# Reshaping a nanobody interface on S-adenosylmethionine decarboxylase

A tryptophan, flanked by two isoleucines on a β-strand, marks this site on S-adenosylmethionine decarboxylase from Flavobacteriaceae. Two glutamates follow it in a loop, and nearby helices and the end of the chain complete the surface.

Target sequence: MPDKIISKTIEAKIYSFNIWIEETEAVNLKTIFEGLLKKSAFNILKFSDYHFPIKGYTCFWLLAESHLAIHTFPDDKKSYVELSSCNKEKLDVFVNTLKNIEF

Starting nanobody: QVQLVESGGGLVQPGGSLRLSCAASGISFRFLLTGWYRQAPGKQRELVARSFDDDSTNYADSVKGRFTISRDNDKSTVYLQMNSLKPEDTAVYYCNIYVFDLDDDEIKNSWGQGTQVTVSS

A model of the two together, with the target as the first chain:
Amino acid sequence: MPDKIISKTIEAKIYSFNIWIEETEAVNLKTIFEGLLKKSAFNILKFSDYHFPIKGYTCFWLLAESHLAIHTFPDDKKSYVELSSCNKEKLDVFVNTLKNIEF
Amino acid sequence: QVQLVESGGGLVQPGGSLRLSCAASGISFRFLLTGWYRQAPGKQRELVARSFDDDSTNYADSVKGRFTISRDNDKSTVYLQMNSLKPEDTAVYYCNIYVFDLDDDEIKNSWGQGTQVTVSS
């Protein structure tokens, strides 16, 4: 009788971080978060953005390890930031730097 | 709560210099993003200079080579050295700091009250 093939499932690990920021200006958001990505050694592959006709702004960094995205909510004077990464070490550096926590 | 107090503004002749100070209380300056903005009458507030926690800086084109942002972490103070001042630099100058708020779990944008700079003969 042939041996039964045992299949294995490999689960990908994606780590995420989300935060609100009191900022809606595109230039300020790009300066802040691109700086944080670089300090955390994320490999930025591409940046894309869009200004909506009435108001609002969305931008996105494609990273080797996943992405960072920002969505503005001008009426609330806040923006929502999400970072995903399969690299927990780089994400932890990003979060600690943002929170002003020493490494 | 973070409180920011700007000082050092005033009246100066064209070509003159001023040094603005922004004293922060209720916070450590280590690892904060700090900046200076200005607003002239009838205009929108604009970025003048920003300093990151690694001392890297970003300047508006209109002030490059004339203005220098710096900080003294021991005094919790951010400075803007303004040289070769022009009438176009006349504005209210505001300092700003981005601070993580543990109670609200979000990044807050804290501003000072502003200090007037007037460049006129």

All structures and binding effects described here come from computation, and none is an experimental result. Residues are numbered sequentially along each chain, not by an antibody scheme.

At the start, the binder's CDR3 runs beside that tryptophan, target W20, while CDR1 and CDR2 face the helices. Each mutant is built from and compared with the reference, the best design so far.

## CDR3 along the strand and acidic loop

The first mutant combines F100W and I107E, and the predicted effect is strongly negative. In the reference, binder F100 rests against target I19 and K99, while binder I107 meets target I19, I21 and L98 and forms backbone hydrogen bonds with W20 and E22. The mutant has no reliable pose. Burying a carboxylate there is probably costly, but the larger ring could also contribute.

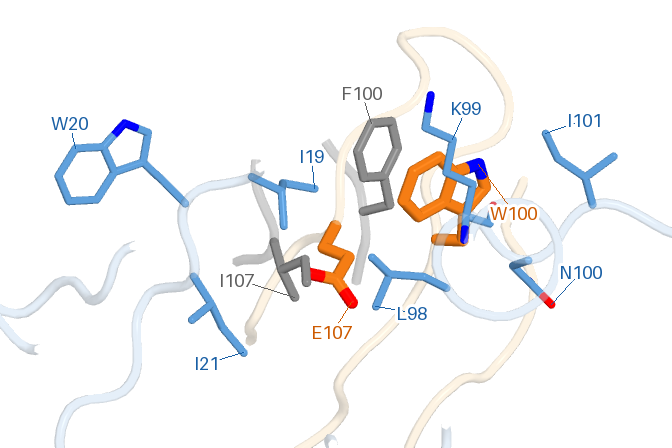
I107E and F100W overlaid on the reference pose near target I19, I21, L98 and K99, with old side chains gray, new ones orange and target residues blue. Each close-up shows one of several predicted models, with close polar atoms joined by dashes; a bond that most other predictions lack is treated as absent in the text.

K108S also has a strongly negative predicted effect. The binder's lysine lies against target E22, and with serine the complex cannot be modelled with confidence. Serine gives up both a positive charge and a long hydrocarbon stem, so either loss could matter.

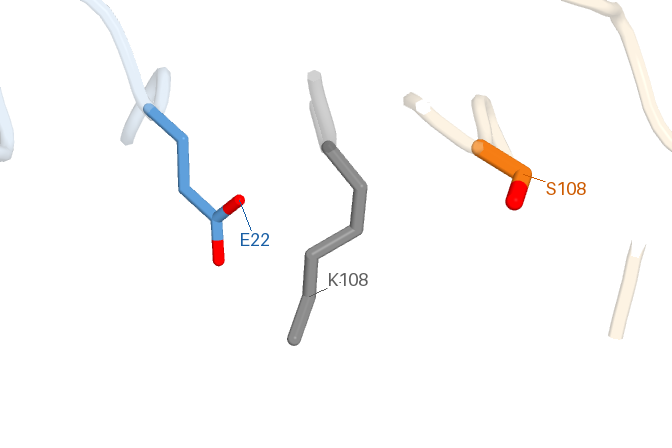
K108S overlaid on the reference pose beside target E22.

For D54E with K108I, the predicted effect is positive, and this mutant becomes the reference. Binder position 54, in CDR2, makes no lasting contact before or after. Binder I108 still leans on target E22, suggesting that packing can serve here without a charge. Elsewhere, binder F52 trades target T31 for L36, and binder E106 loses its salt bridge to target K78.

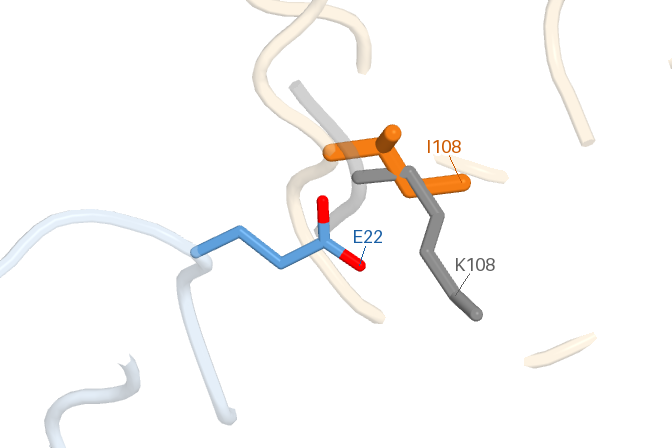
K108I beside target E22.

Adding F31I and I108L gives a positive predicted effect, and both are carried forward. Binder L108 keeps the contact with target E22. In CDR1, F31 had no steady partner and I31 only grazes target I101 and F103, but binder R30 gains packing against target N100 and I101, and binder L32 against I101. CDR1 may be settling closer, although neither substitution can take sole credit.

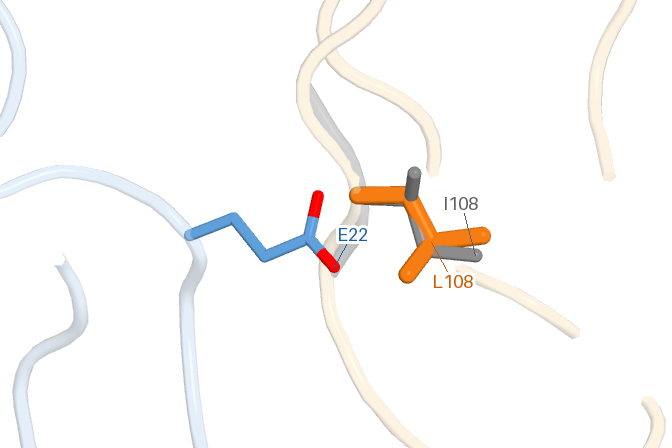
I108L beside target E22.

## The helical face

F52W with N109R is strongly negative in its predicted effect. Binder W52 keeps the phenylalanine's contacts with target I32, G35, L36 and K39 but misses I101, and binder L33 leaves target N28 and I32. In CDR3, R109 forms a salt bridge to target E23 in place of the asparagine's hydrogen bonds and packing with E22. A new charge pair apparently cannot repay these losses.

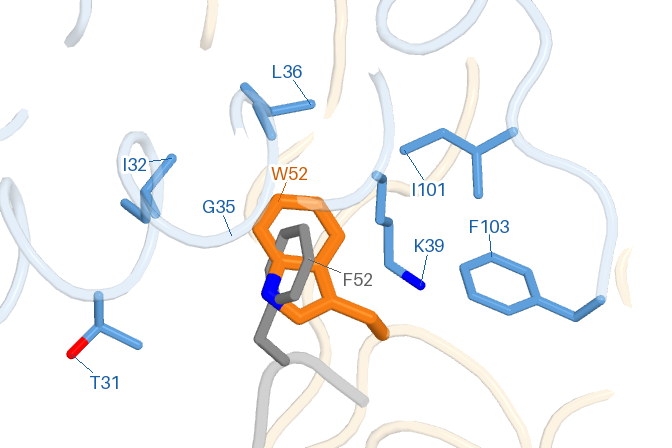
F52W among target I32, G35, L36, K39 and I101.

The predicted effect of Y98F is positive, making it the new reference. This CDR3 ring still sits against target E23, N28 and I32, but its hydrogen bonds to E23 and N28 disappear with the hydroxyl. The contacts alone do not explain the gain. Possibly those bonds never offset the cost of stripping water from the hydroxyl.

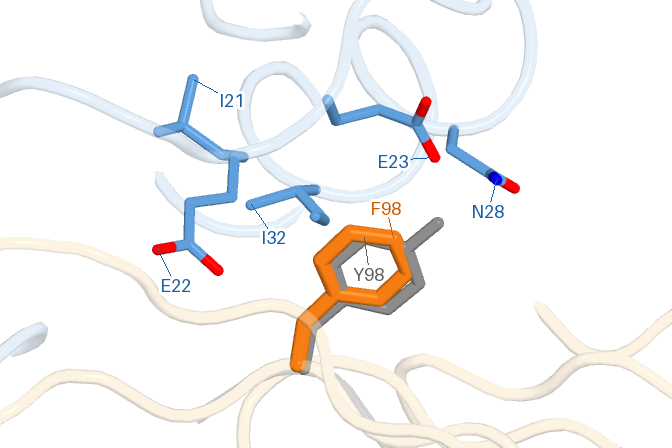
Y98F near target E23, N28 and I32.

## The nonpolar patch beside the strand

I107L has a strongly negative predicted effect. Leucine reaches the same target residues as isoleucine, I19, I21 and F33, but the backbone pairing with target W20 and E22 is gone, as are binder N109's hydrogen bonds to E22. New contacts, including a salt bridge from binder D105 to target K99, do not compensate. Isoleucine branches at its β-carbon and favors extended backbones, which may keep CDR3 aligned with the strand.

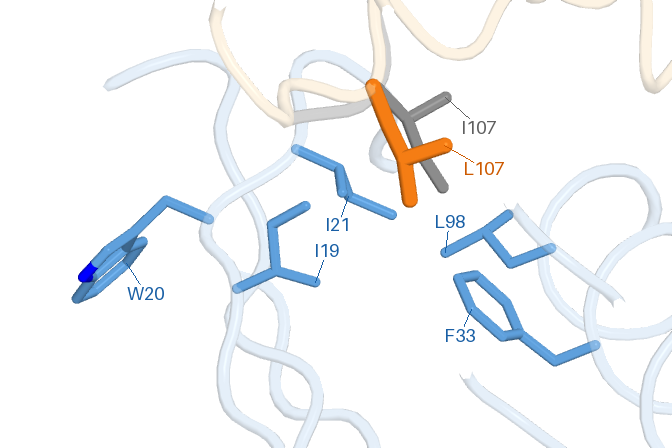
I107L near target I19, W20, I21 and F33.

With F100I and I107D, the predicted effect is again strongly negative. Binder F100 normally covers target I19, L98 and K99, beside the patch that binder I107 occupies, and the mutant finds no dependable placement. As with glutamate earlier, an acid at 107 probably suits these nonpolar neighbors poorly, though the ring at 100 is lost at the same time.

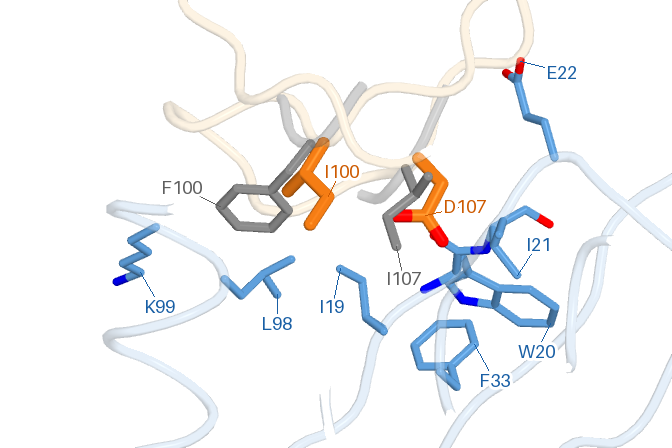
I107D and F100I overlaid on the reference pose near target I19, I21, F33, L98 and K99.

Pairing I31F with D105V yields a negative predicted effect. Either residue at binder position 31 only brushes target I101 and F103. Binder D105 skims target I19 and K99, whereas valine packs against target F17, and binder R50 loses its contact with target T31. An added nonpolar contact does not ensure a better design, and the cost could lie with either substitution.

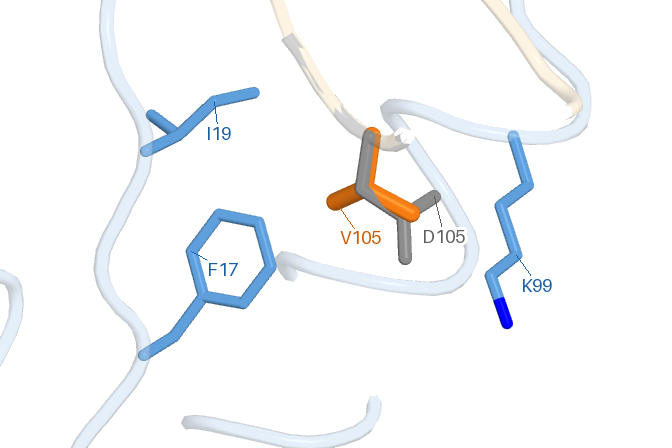
D105V near target F17, I19 and K99.

## CDR2 and the flanks of CDR3

F52Y and N58D together have a negative predicted effect. Binder Y52 gains a hydrogen bond to the backbone of target L36 but stops packing against L36, K39 and I101, and the salt bridge between binder D53 and target K39 breaks. Binder position 58 has no steady target contact in either form. The hydroxyl may displace the ring, although the added charge could act indirectly.

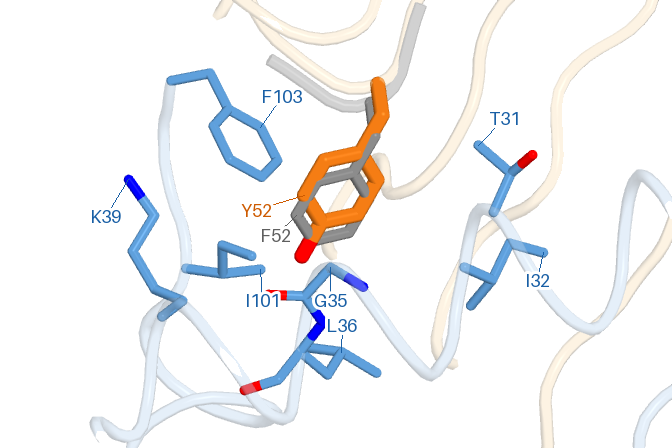
F52Y among target I32, G35, L36, K39 and F103.

For L108K with N109D, the predicted effect is strongly negative. Both reference residues contact target E22, with binder N109 supplying hydrogen bonds, and the mutant has no trustworthy pose. Because the starting design tolerates lysine at 108, suspicion falls on the aspartate, which replaces a side-chain donor with a negative charge near target E22 and E23.

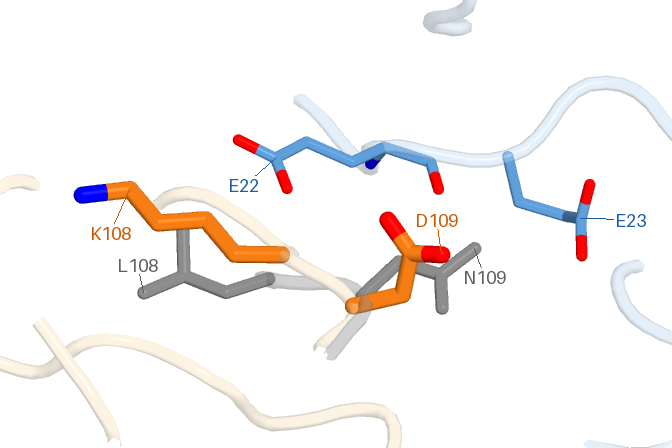
N109D and L108K overlaid on the reference pose beside target E22 and E23.

F100Y is essentially neutral in its predicted effect, so the reference keeps phenylalanine. Both rings lie against target I19, L98 and K99. This CDR3 position seems to have room for a hydroxyl but no particular use for one.

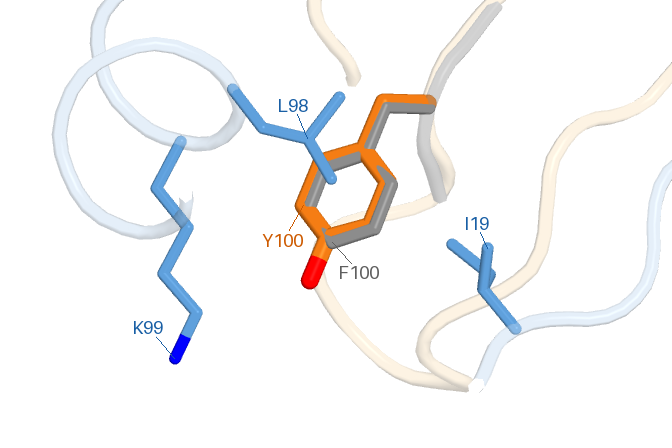
F100Y against target I19, L98 and K99.

## CDR1 and the rim of the site

R30I with E106V produces a strongly negative predicted effect. Binder R30 donates a hydrogen bond to the backbone of target K99 and lies along K99, N100 and I101, whereas binder E106 hardly reaches target I19 and W20. No convincing complex emerges for the mutant. Losing arginine is the likelier cause, since isoleucine has neither its reach nor its donors.

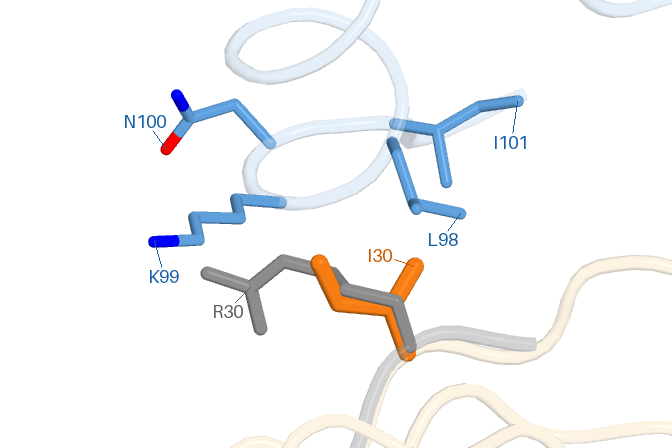
R30I overlaid on the reference pose near target L98, K99, N100 and I101.

The predicted effect of R30Y with N109G is strongly negative too. These substitutions remove side chains that bond to the target backbone at K99 and E22, respectively, and the pose becomes uncertain. Glycine may also loosen CDR3, but the two changes cannot be separated.

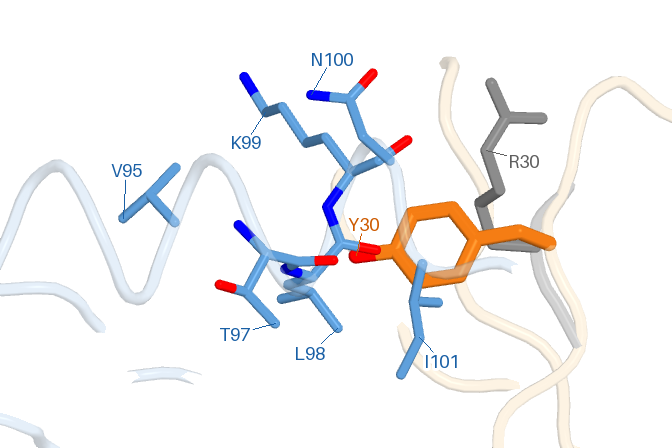
R30Y overlaid on the reference pose near target L98, K99, N100 and I101.

Combining S56K and L108M brings a strongly negative predicted effect. In CDR2, S56 has no steady partner, and lysine only grazes target K38, a like charge. Binder M108 fails to hold leucine's contact with target E22. Charge repulsion, methionine's flexibility or both could be responsible.

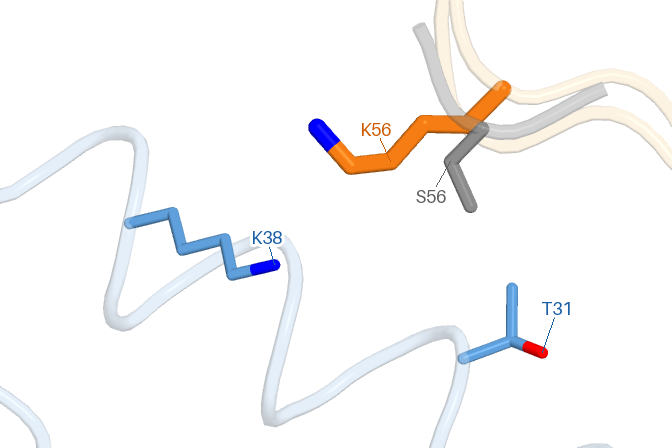
S56K near target T31 and K38.

With R30V and I107F, the predicted effect is strongly negative. Binder V30 keeps none of arginine's contacts, and binder F107 abandons the strand pairing and nonpolar patch for target V93. The pose shifts, separating binder L32, R50 and F98 from target I101, T31 and N28, respectively. Disturbing two anchors together probably lets the nanobody slide.

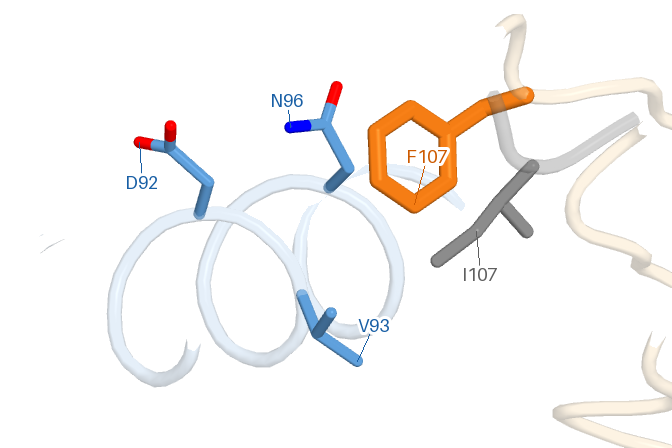
I107F near target D92, V93 and N96, with the reference binder overlaid on the new pose.

## The whole interface

The best design is the Y98F mutant, which also carries F31I, D54E and K108L relative to the start. Their combined predicted effect is strongly positive, and the interface is modelled with confidence.

Final nanobody: QVQLVESGGGLVQPGGSLRLSCAASGISFRILLTGWYRQAPGKQRELVARSFDEDSTNYADSVKGRFTISRDNDKSTVYLQMNSLKPEDTAVYYCNIFVFDLDDDEILNSWGQGTQVTVSS

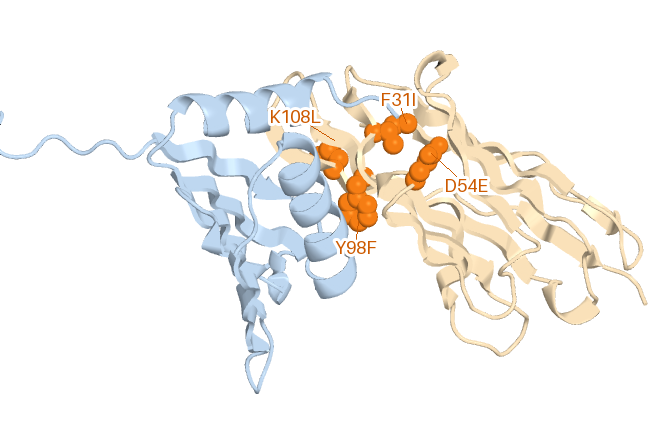
The final complex, with the target pale blue, the binder pale orange and side chains that differ from the start shown as orange spheres.

The predictions favor a CDR3 whose backbone pairs with target W20 and E22, with β-branched I107 covering target I19, I21 and F33. Next to it, they favor leucine or isoleucine at binder position 108 and a hydrogen-bonding asparagine at 109, both against target E22.

Across the helices, they favor phenylalanine at binder positions 52 and 98, and either phenylalanine or tyrosine at 100. Polar links frame this packing, with binder R30 reaching the backbone of target K99, binder R50 bonding to target N28, and binder D53 pairing with target K39.

The clearest things to avoid are leucine at binder position 107 and serine at 108, each predicted to be harmful alone. Paired substitutions also argue, less directly, against acids or a ring at 107, a larger or more polar ring at 52, and replacing R30 or N109. On this surface, the predictions favor preserving hydrogen bonds to the target's backbone over gaining new salt bridges.